A minibinder for an AsnC/Lrp ligand binding domain

The site on this bacterial target, a transcription regulator AsnC/Lrp ligand binding domain-containing protein, posed a mixed chemical problem. Its strands and loops presented aliphatic side chains to be covered, interspersed with tyrosine hydroxyls, an aspartate and backbone groups that need partners once water is displaced.

Target sequence: MATRAYILIEAAVGKAKPVAEGVANMTFPNARVVSVDAVTGPYDAIALLEGDDLDRVGTAITDGIQQVDGVQRTTTCLVVKLG

Starting binder: GYREDELARRLARRNGSLVSRWPFRFGDEELRHFRFESRSVYLAAREDDEYTLAAADPDAALAQ

Modelled complex:
Amino acid sequence: MATRAYILIEAAVGKAKPVAEGVANMTFPNARVVSVDAVTGPYDAIALLEGDDLDRVGTAITDGIQQVDGVQRTTTCLVVKLG
Amino acid sequence: GYREDELARRLARRNGSLVSRWPFRFGDEELRHFRFESRSVYLAAREDDEYTLAAADPDAALAQ
Repeated sequence: MATRAYILIEAAVGKAKPVAEGVANMTFPNARVVSVDAVTGPYDAIALLEGDDLDRVGTAITDGIQQVDGVQRTTTCLVVKLG
Repeated sequence: GYREDELARRLARRNGSLVSRWPFRFGDEELRHFRFESRSVYLAAREDDEYTLAAADPDAALAQ
């Protein structure tokens, strides 16, 4: 089953754009970055990930997004199907 | 969907009082981030003046 998640990214001062670009260029064998934008508000960038399952999305977060230079913290919001 | 205040009230029934909410845009979507006293986090998508839940933190999402 495909798992999608919004990853809300807090970045170091002045790093929102390079973080968004770094995340946009990442590739994974069993997950992908669907889109990513730098944003305004309490977060600096938001990525939408899609993976084969929750474990694959989790790996993309820990081994991918969190390793991009300038990323300080991430918050994961799993996409839900509501009625 | 629900109007924003109604959605917030519905979520608060299970999550305690609303602590904060933030509007933001992601691509062409307008979204609203809600955080509650329970630490639950929800994202809702806006269409016109109505909001539909789009995402939630893992604990809240898996409780659905």

All structures and binding changes here were computed by a predictive model, and none was measured.

The binder had four strands. F26 on the first lay across the target's sheet, L43 on the third met target Y6, L8 and C77, and the fourth paired with the backbone of target L78 and V80. Each variant was made from the parent sequence, meaning the best design up to that point. Residues belong to the binder unless marked as the target's.

The first variant was W22->G/A56->L. W22, on strand 1, had rested against target P42, and A56, on strand 4, had made a backbone hydrogen bond with target L78. The modelled interface deteriorated sharply, leaving no reliable pose. Loss of the indole or crowding by leucine could have been responsible.

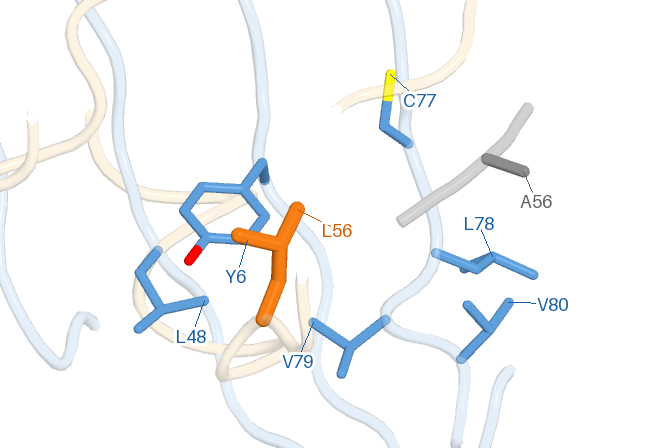
A56->L laid onto the parent's pose, with the old side chain gray, the new one orange, and target residues including Y6, C77 and L78 blue. These views use one predicted model apiece and draw its polar contacts as dashes; the text follows the consensus of the predictions, so the two can differ.

W22->Y alone put a different aromatic ring at the contact with target P42. It was a far poorer predicted binder and could not be placed with confidence. Aromatic character was apparently insufficient without the indole's size or shape.

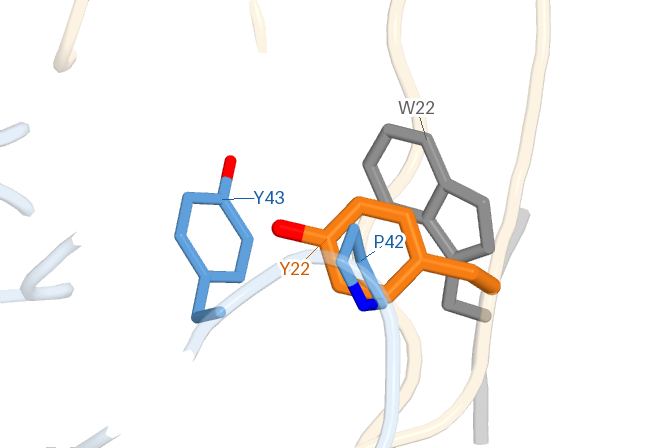
W22->Y laid onto the parent's pose, beside target P42 and Y43.

R25->E/V41->S/L43->A changed two residues that had only grazed target V39 and C77, respectively, and the leucine against target Y6, L8 and C77. The modelled interaction got much weaker, with no dependable pose. Truncating leucine was the likeliest cause, though it was not isolated.

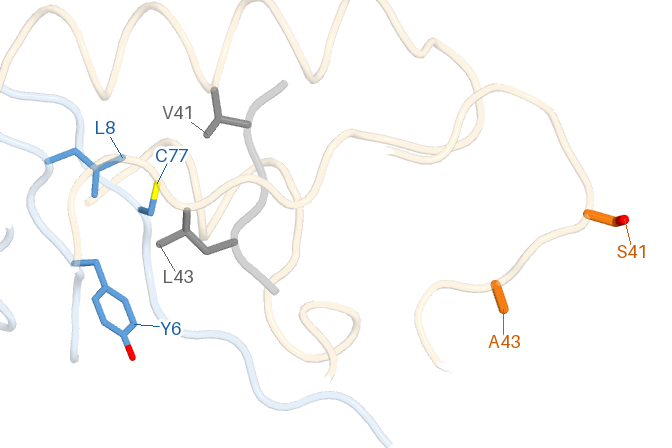
L43->A and V41->S overlaid on the parent's pose, with target Y6, L8 and C77.

In F26->Y/R35->L/L43->S, the same leucine changed along with R35, which had brushed target Y43, and F26, which had covered target Y6, S35 to D37 and I46 to L48. This was a much poorer predicted binder, of uncertain placement. Either new hydroxyl may have been costly to bury.

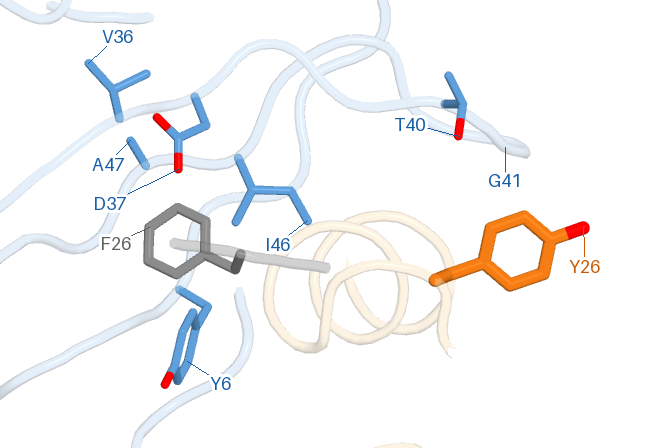
F26->Y overlaid on the parent's pose, among target residues including Y6, V36, D37 and I46.

W22->K/L53->F/A61->I altered contacts with target P42, L82 and L78, respectively. The modelled interface deteriorated severely, and no convincing complex emerged. Given the tyrosine result, losing W22 could have sufficed, so the other swaps remained hard to judge.

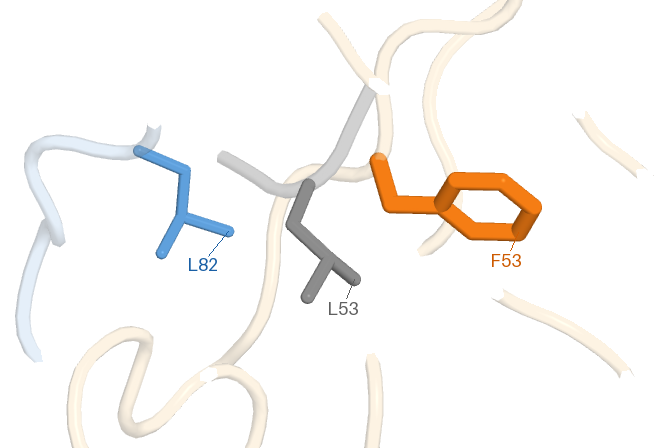
L53->F laid onto the parent's pose, next to target L82.

A54->W enlarged a strand 4 residue whose backbone had bonded to that of target V80. The modelled interaction became far weaker, without a trustworthy pose. Tryptophan offers the same backbone groups, so its bulk probably hindered the strand pairing.

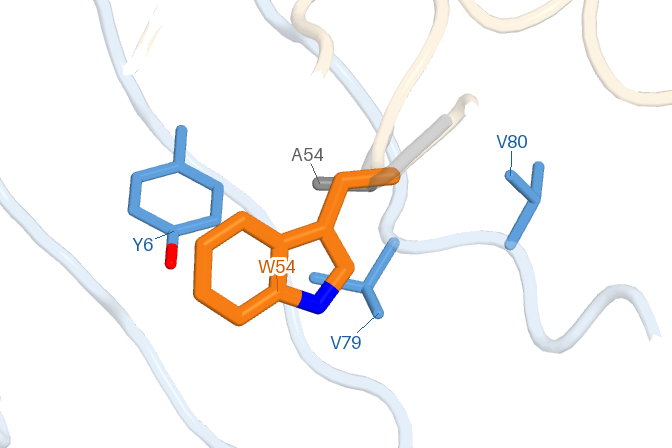
A54->W with target Y6, V79 and V80.

W22->Y/R25->I replaced the indole on target P42 and the arginine skimming target V39. The variant was a far poorer predicted binder with no settled position. Isoleucine evidently could not make up for the tyrosine swap.

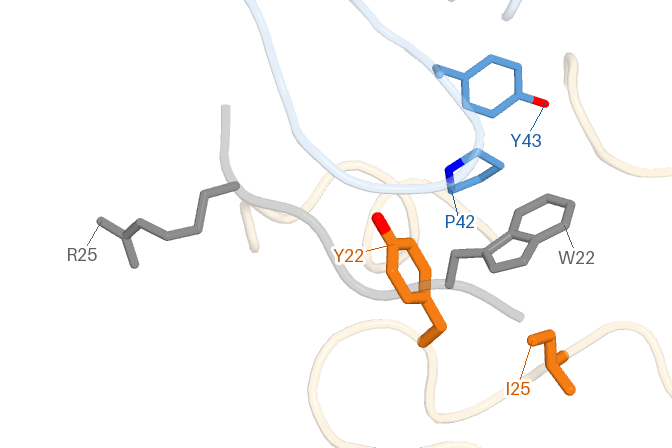
W22->Y and R25->I overlaid on the parent's pose, with target P42 and Y43.

R25->E/F26->S/L43->V changed that same arginine, the ring spanning the sheet around target I46, and the leucine beside target C77. The modelled interface deteriorated greatly and the pose was unresolved. Shrinking both hydrophobic side chains plausibly removed too much packing, although the charge reversal may have contributed.

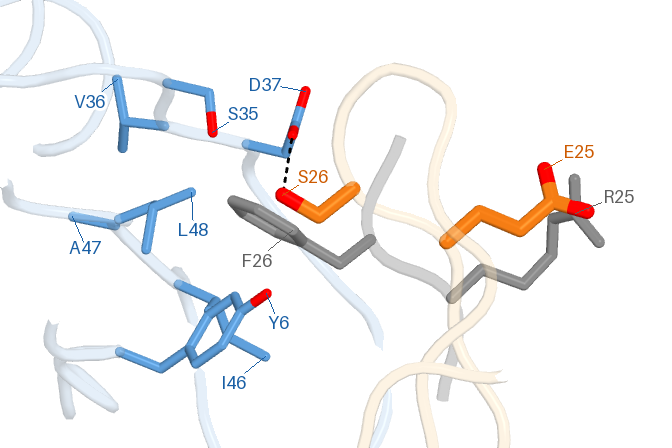
F26->S and R25->E with target Y6, S35 to D37 and I46 to L48.

E29->V replaced a strand 2 glutamate that had hydrogen bonded to target Y6. The modelled interaction got much weaker, and the binder could not be reliably positioned. Valine's side chain cannot accept a hydrogen bond, suggesting that the tyrosine hydroxyl needed its partner.

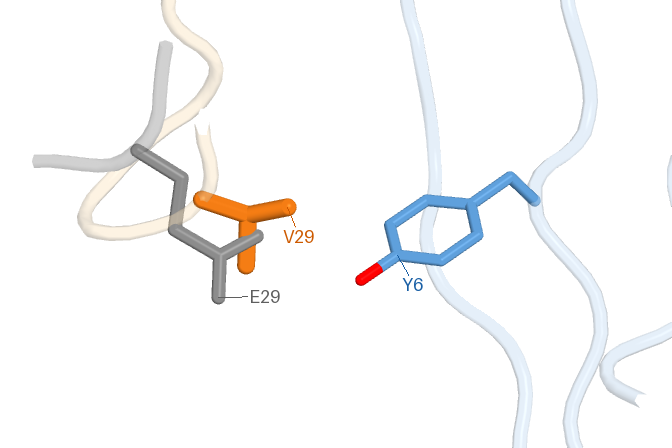
E29->V beside target Y6.

F26->L/H33->M, still made from the starting design, exchanged the ring on the target's sheet and a strand 2 histidine that had both touched and hydrogen bonded to target Y43. The modelled interface improved, and this became the parent sequence. L26 kept most of the ring's contacts, giving up target A47 and L48, while M33 lay against target P42 and Y43 without the hydrogen bond. W22 gained contact with target G41 and a hydrogen bond to the backbone of target T40, and F24 reached target V39. The more flexible side chains may have let the binder settle against this loop, but neither swap could be credited alone.

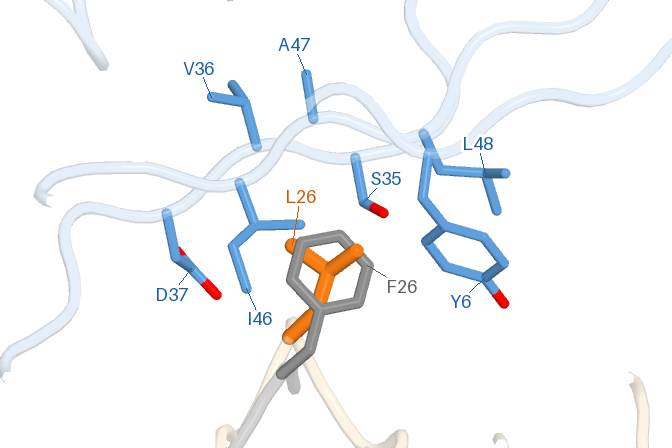
F26->L with target Y6, S35 to D37 and I46 to L48.

E4->A/S38->D/R39->G involved helix 1, a loop and strand 3, at positions with no persistent target contact. It was a better predicted binder, and all three swaps were carried forward. The new residues also stayed off the target, but V41 now met target T75 and L62 met target L78. The effect was presumably indirect, perhaps because aspartate and glycine suited the turn into strand 3.

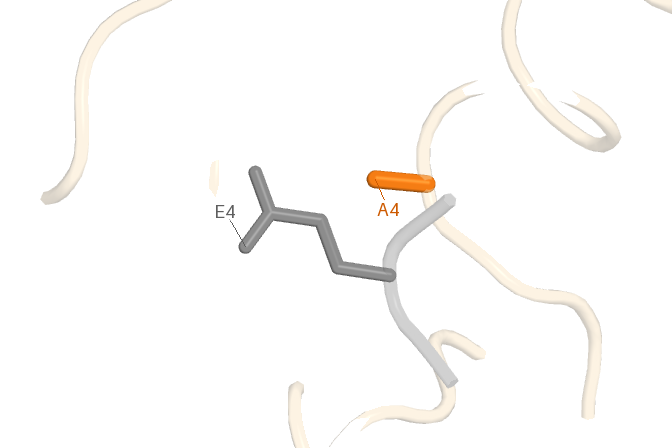
E4->A, with no target residue near enough to draw.

Y51->F removed a hydroxyl from a strand 4 residue that had no lasting contact with the target. The modelled interaction got weaker. Phenylalanine made none either, so the contacts did not explain the result.

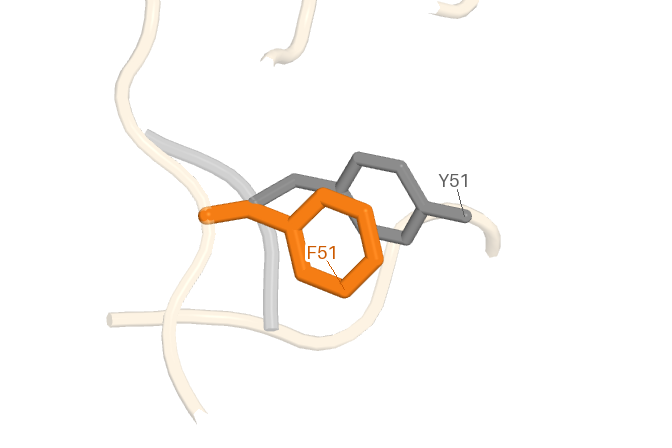
Y51->F, with the parent laid onto the new pose and no target residue close enough to show.

L43->W put an indole in place of the leucine against target Y6, L8 and C77. The modelled interface deteriorated sharply, with no credible pose. The space there was probably too small for tryptophan.

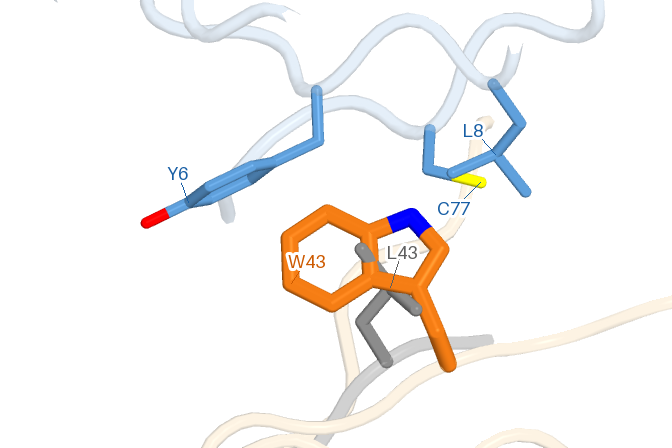
L43->W with target Y6, L8 and C77.

L31->I/L43->Y changed that leucine together with another, on strand 2, that had leaned on target Y6. The result was a much poorer predicted binder whose placement was unclear. Crowding at position 43 would agree with the tryptophan result, though altered branching at 31 could also have mattered.

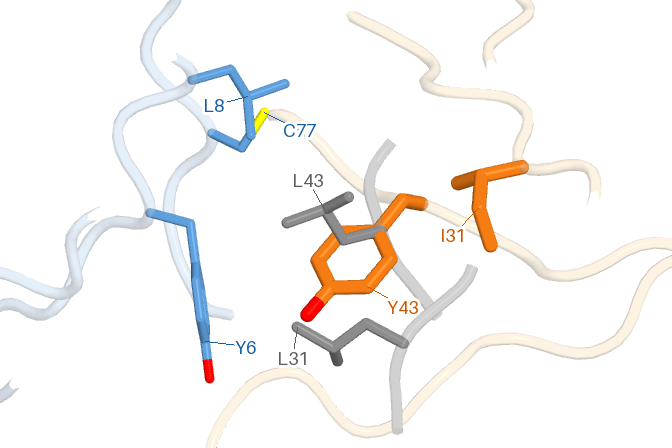
L43->Y and L31->I with target Y6, L8 and C77.

M33->E introduced a carboxylate where methionine had rested on target Y43. The modelled interaction became far weaker. Glutamate still touched that tyrosine and even hydrogen bonded to it, while W22 gained target T40 and A55 gained target V79. However, V41, P58 and L62 lost target T75, T76 and L78, respectively. Since histidine and methionine had both been accommodated, the cost of partly burying a negative charge may have outweighed the new bond.

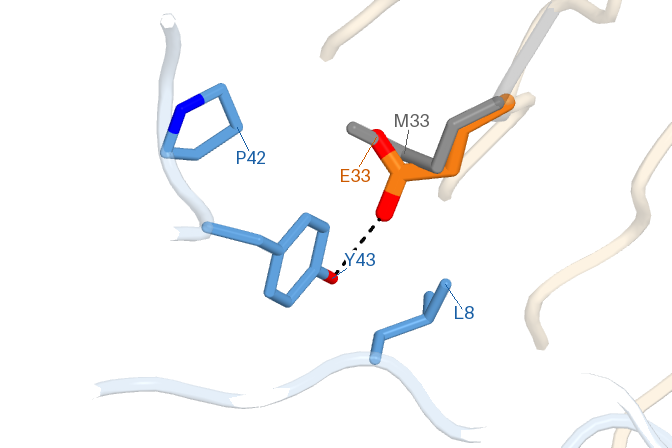
M33->E with target L8, P42 and Y43.

L53->V/P58->H changed a strand 4 leucine, by then against target V80, and a helix 2 proline lying on target T76 and L78. The modelled interface deteriorated greatly, and the binder shifted. V53 touched target L82 and took over the backbone bond to target V80 from A54, while A55 paired with target L78. H58 found no steady contact, and V41 lost target T75 and C77. The strand seemed to have slipped by one residue into a less favorable register, which either swap might have caused.

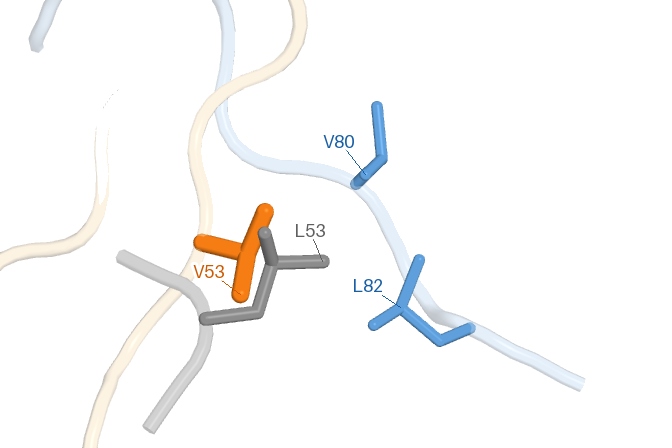
L53->V with target V80 and L82.

R32->V replaced a strand 2 arginine that had made no sustained target contact. The modelled interaction got stronger, and the swap was kept. Valine made no such contact either, and V41, P58 and L62 lost target T75, T76 and L78. The same losses had accompanied M33->E, so they were a poor guide to either outcome. Valine's preference for strands may have steadied the binder's sheet.

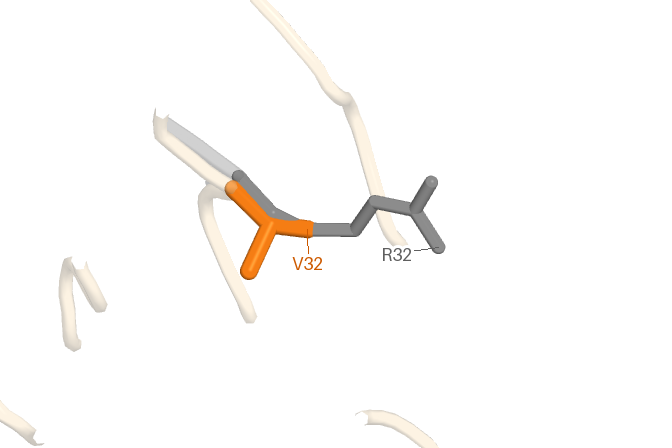
R32->V, with no target residue near enough to draw.

That variant was the best overall, carrying E4->A/F26->L/R32->V/H33->M/S38->D/R39->G. It was a far better predicted binder than the start, with a confidently modelled interface.

Final binder: GYRADELARRLARRNGSLVSRWPFRLGDEELVMFRFEDGSVYLAAREDDEYTLAAADPDAALAQ

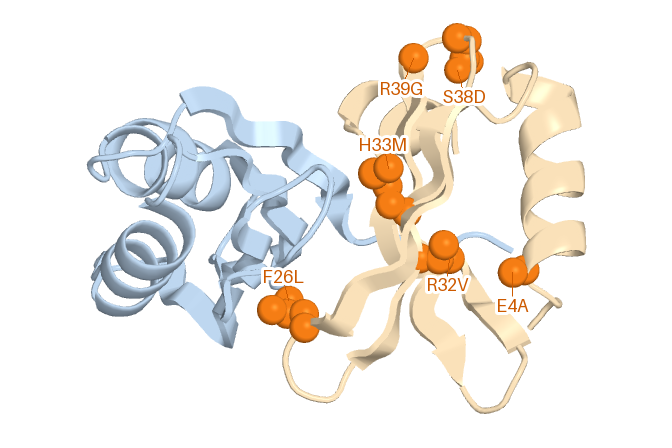
The whole final complex, with the target pale blue, the binder pale orange and side chains that differ from the start as orange spheres.

For this target, the predictions favored closely fitted hydrophobic side chains: tryptophan at 22 against the target loop from V39 to Y43, leucine at 43 against target Y6 and C77, and the jointly introduced leucine at 26 and methionine at 33 on the target's sheet and target Y43. They also favored a hydrogen bond from E29 to target Y6, and backbone pairing of small residues at 54 and 56 with target V80 and L78, flanked by L53 and P58. Away from the interface, they rewarded swaps that plausibly supported the binder's fold. They disfavored replacing W22 or E29, a negative charge at 33, and a bulky ring at 43 or 54. Smaller residues at 43 and hydroxyl-bearing ones at 26 also looked unfavorable, although these were only tried alongside other swaps.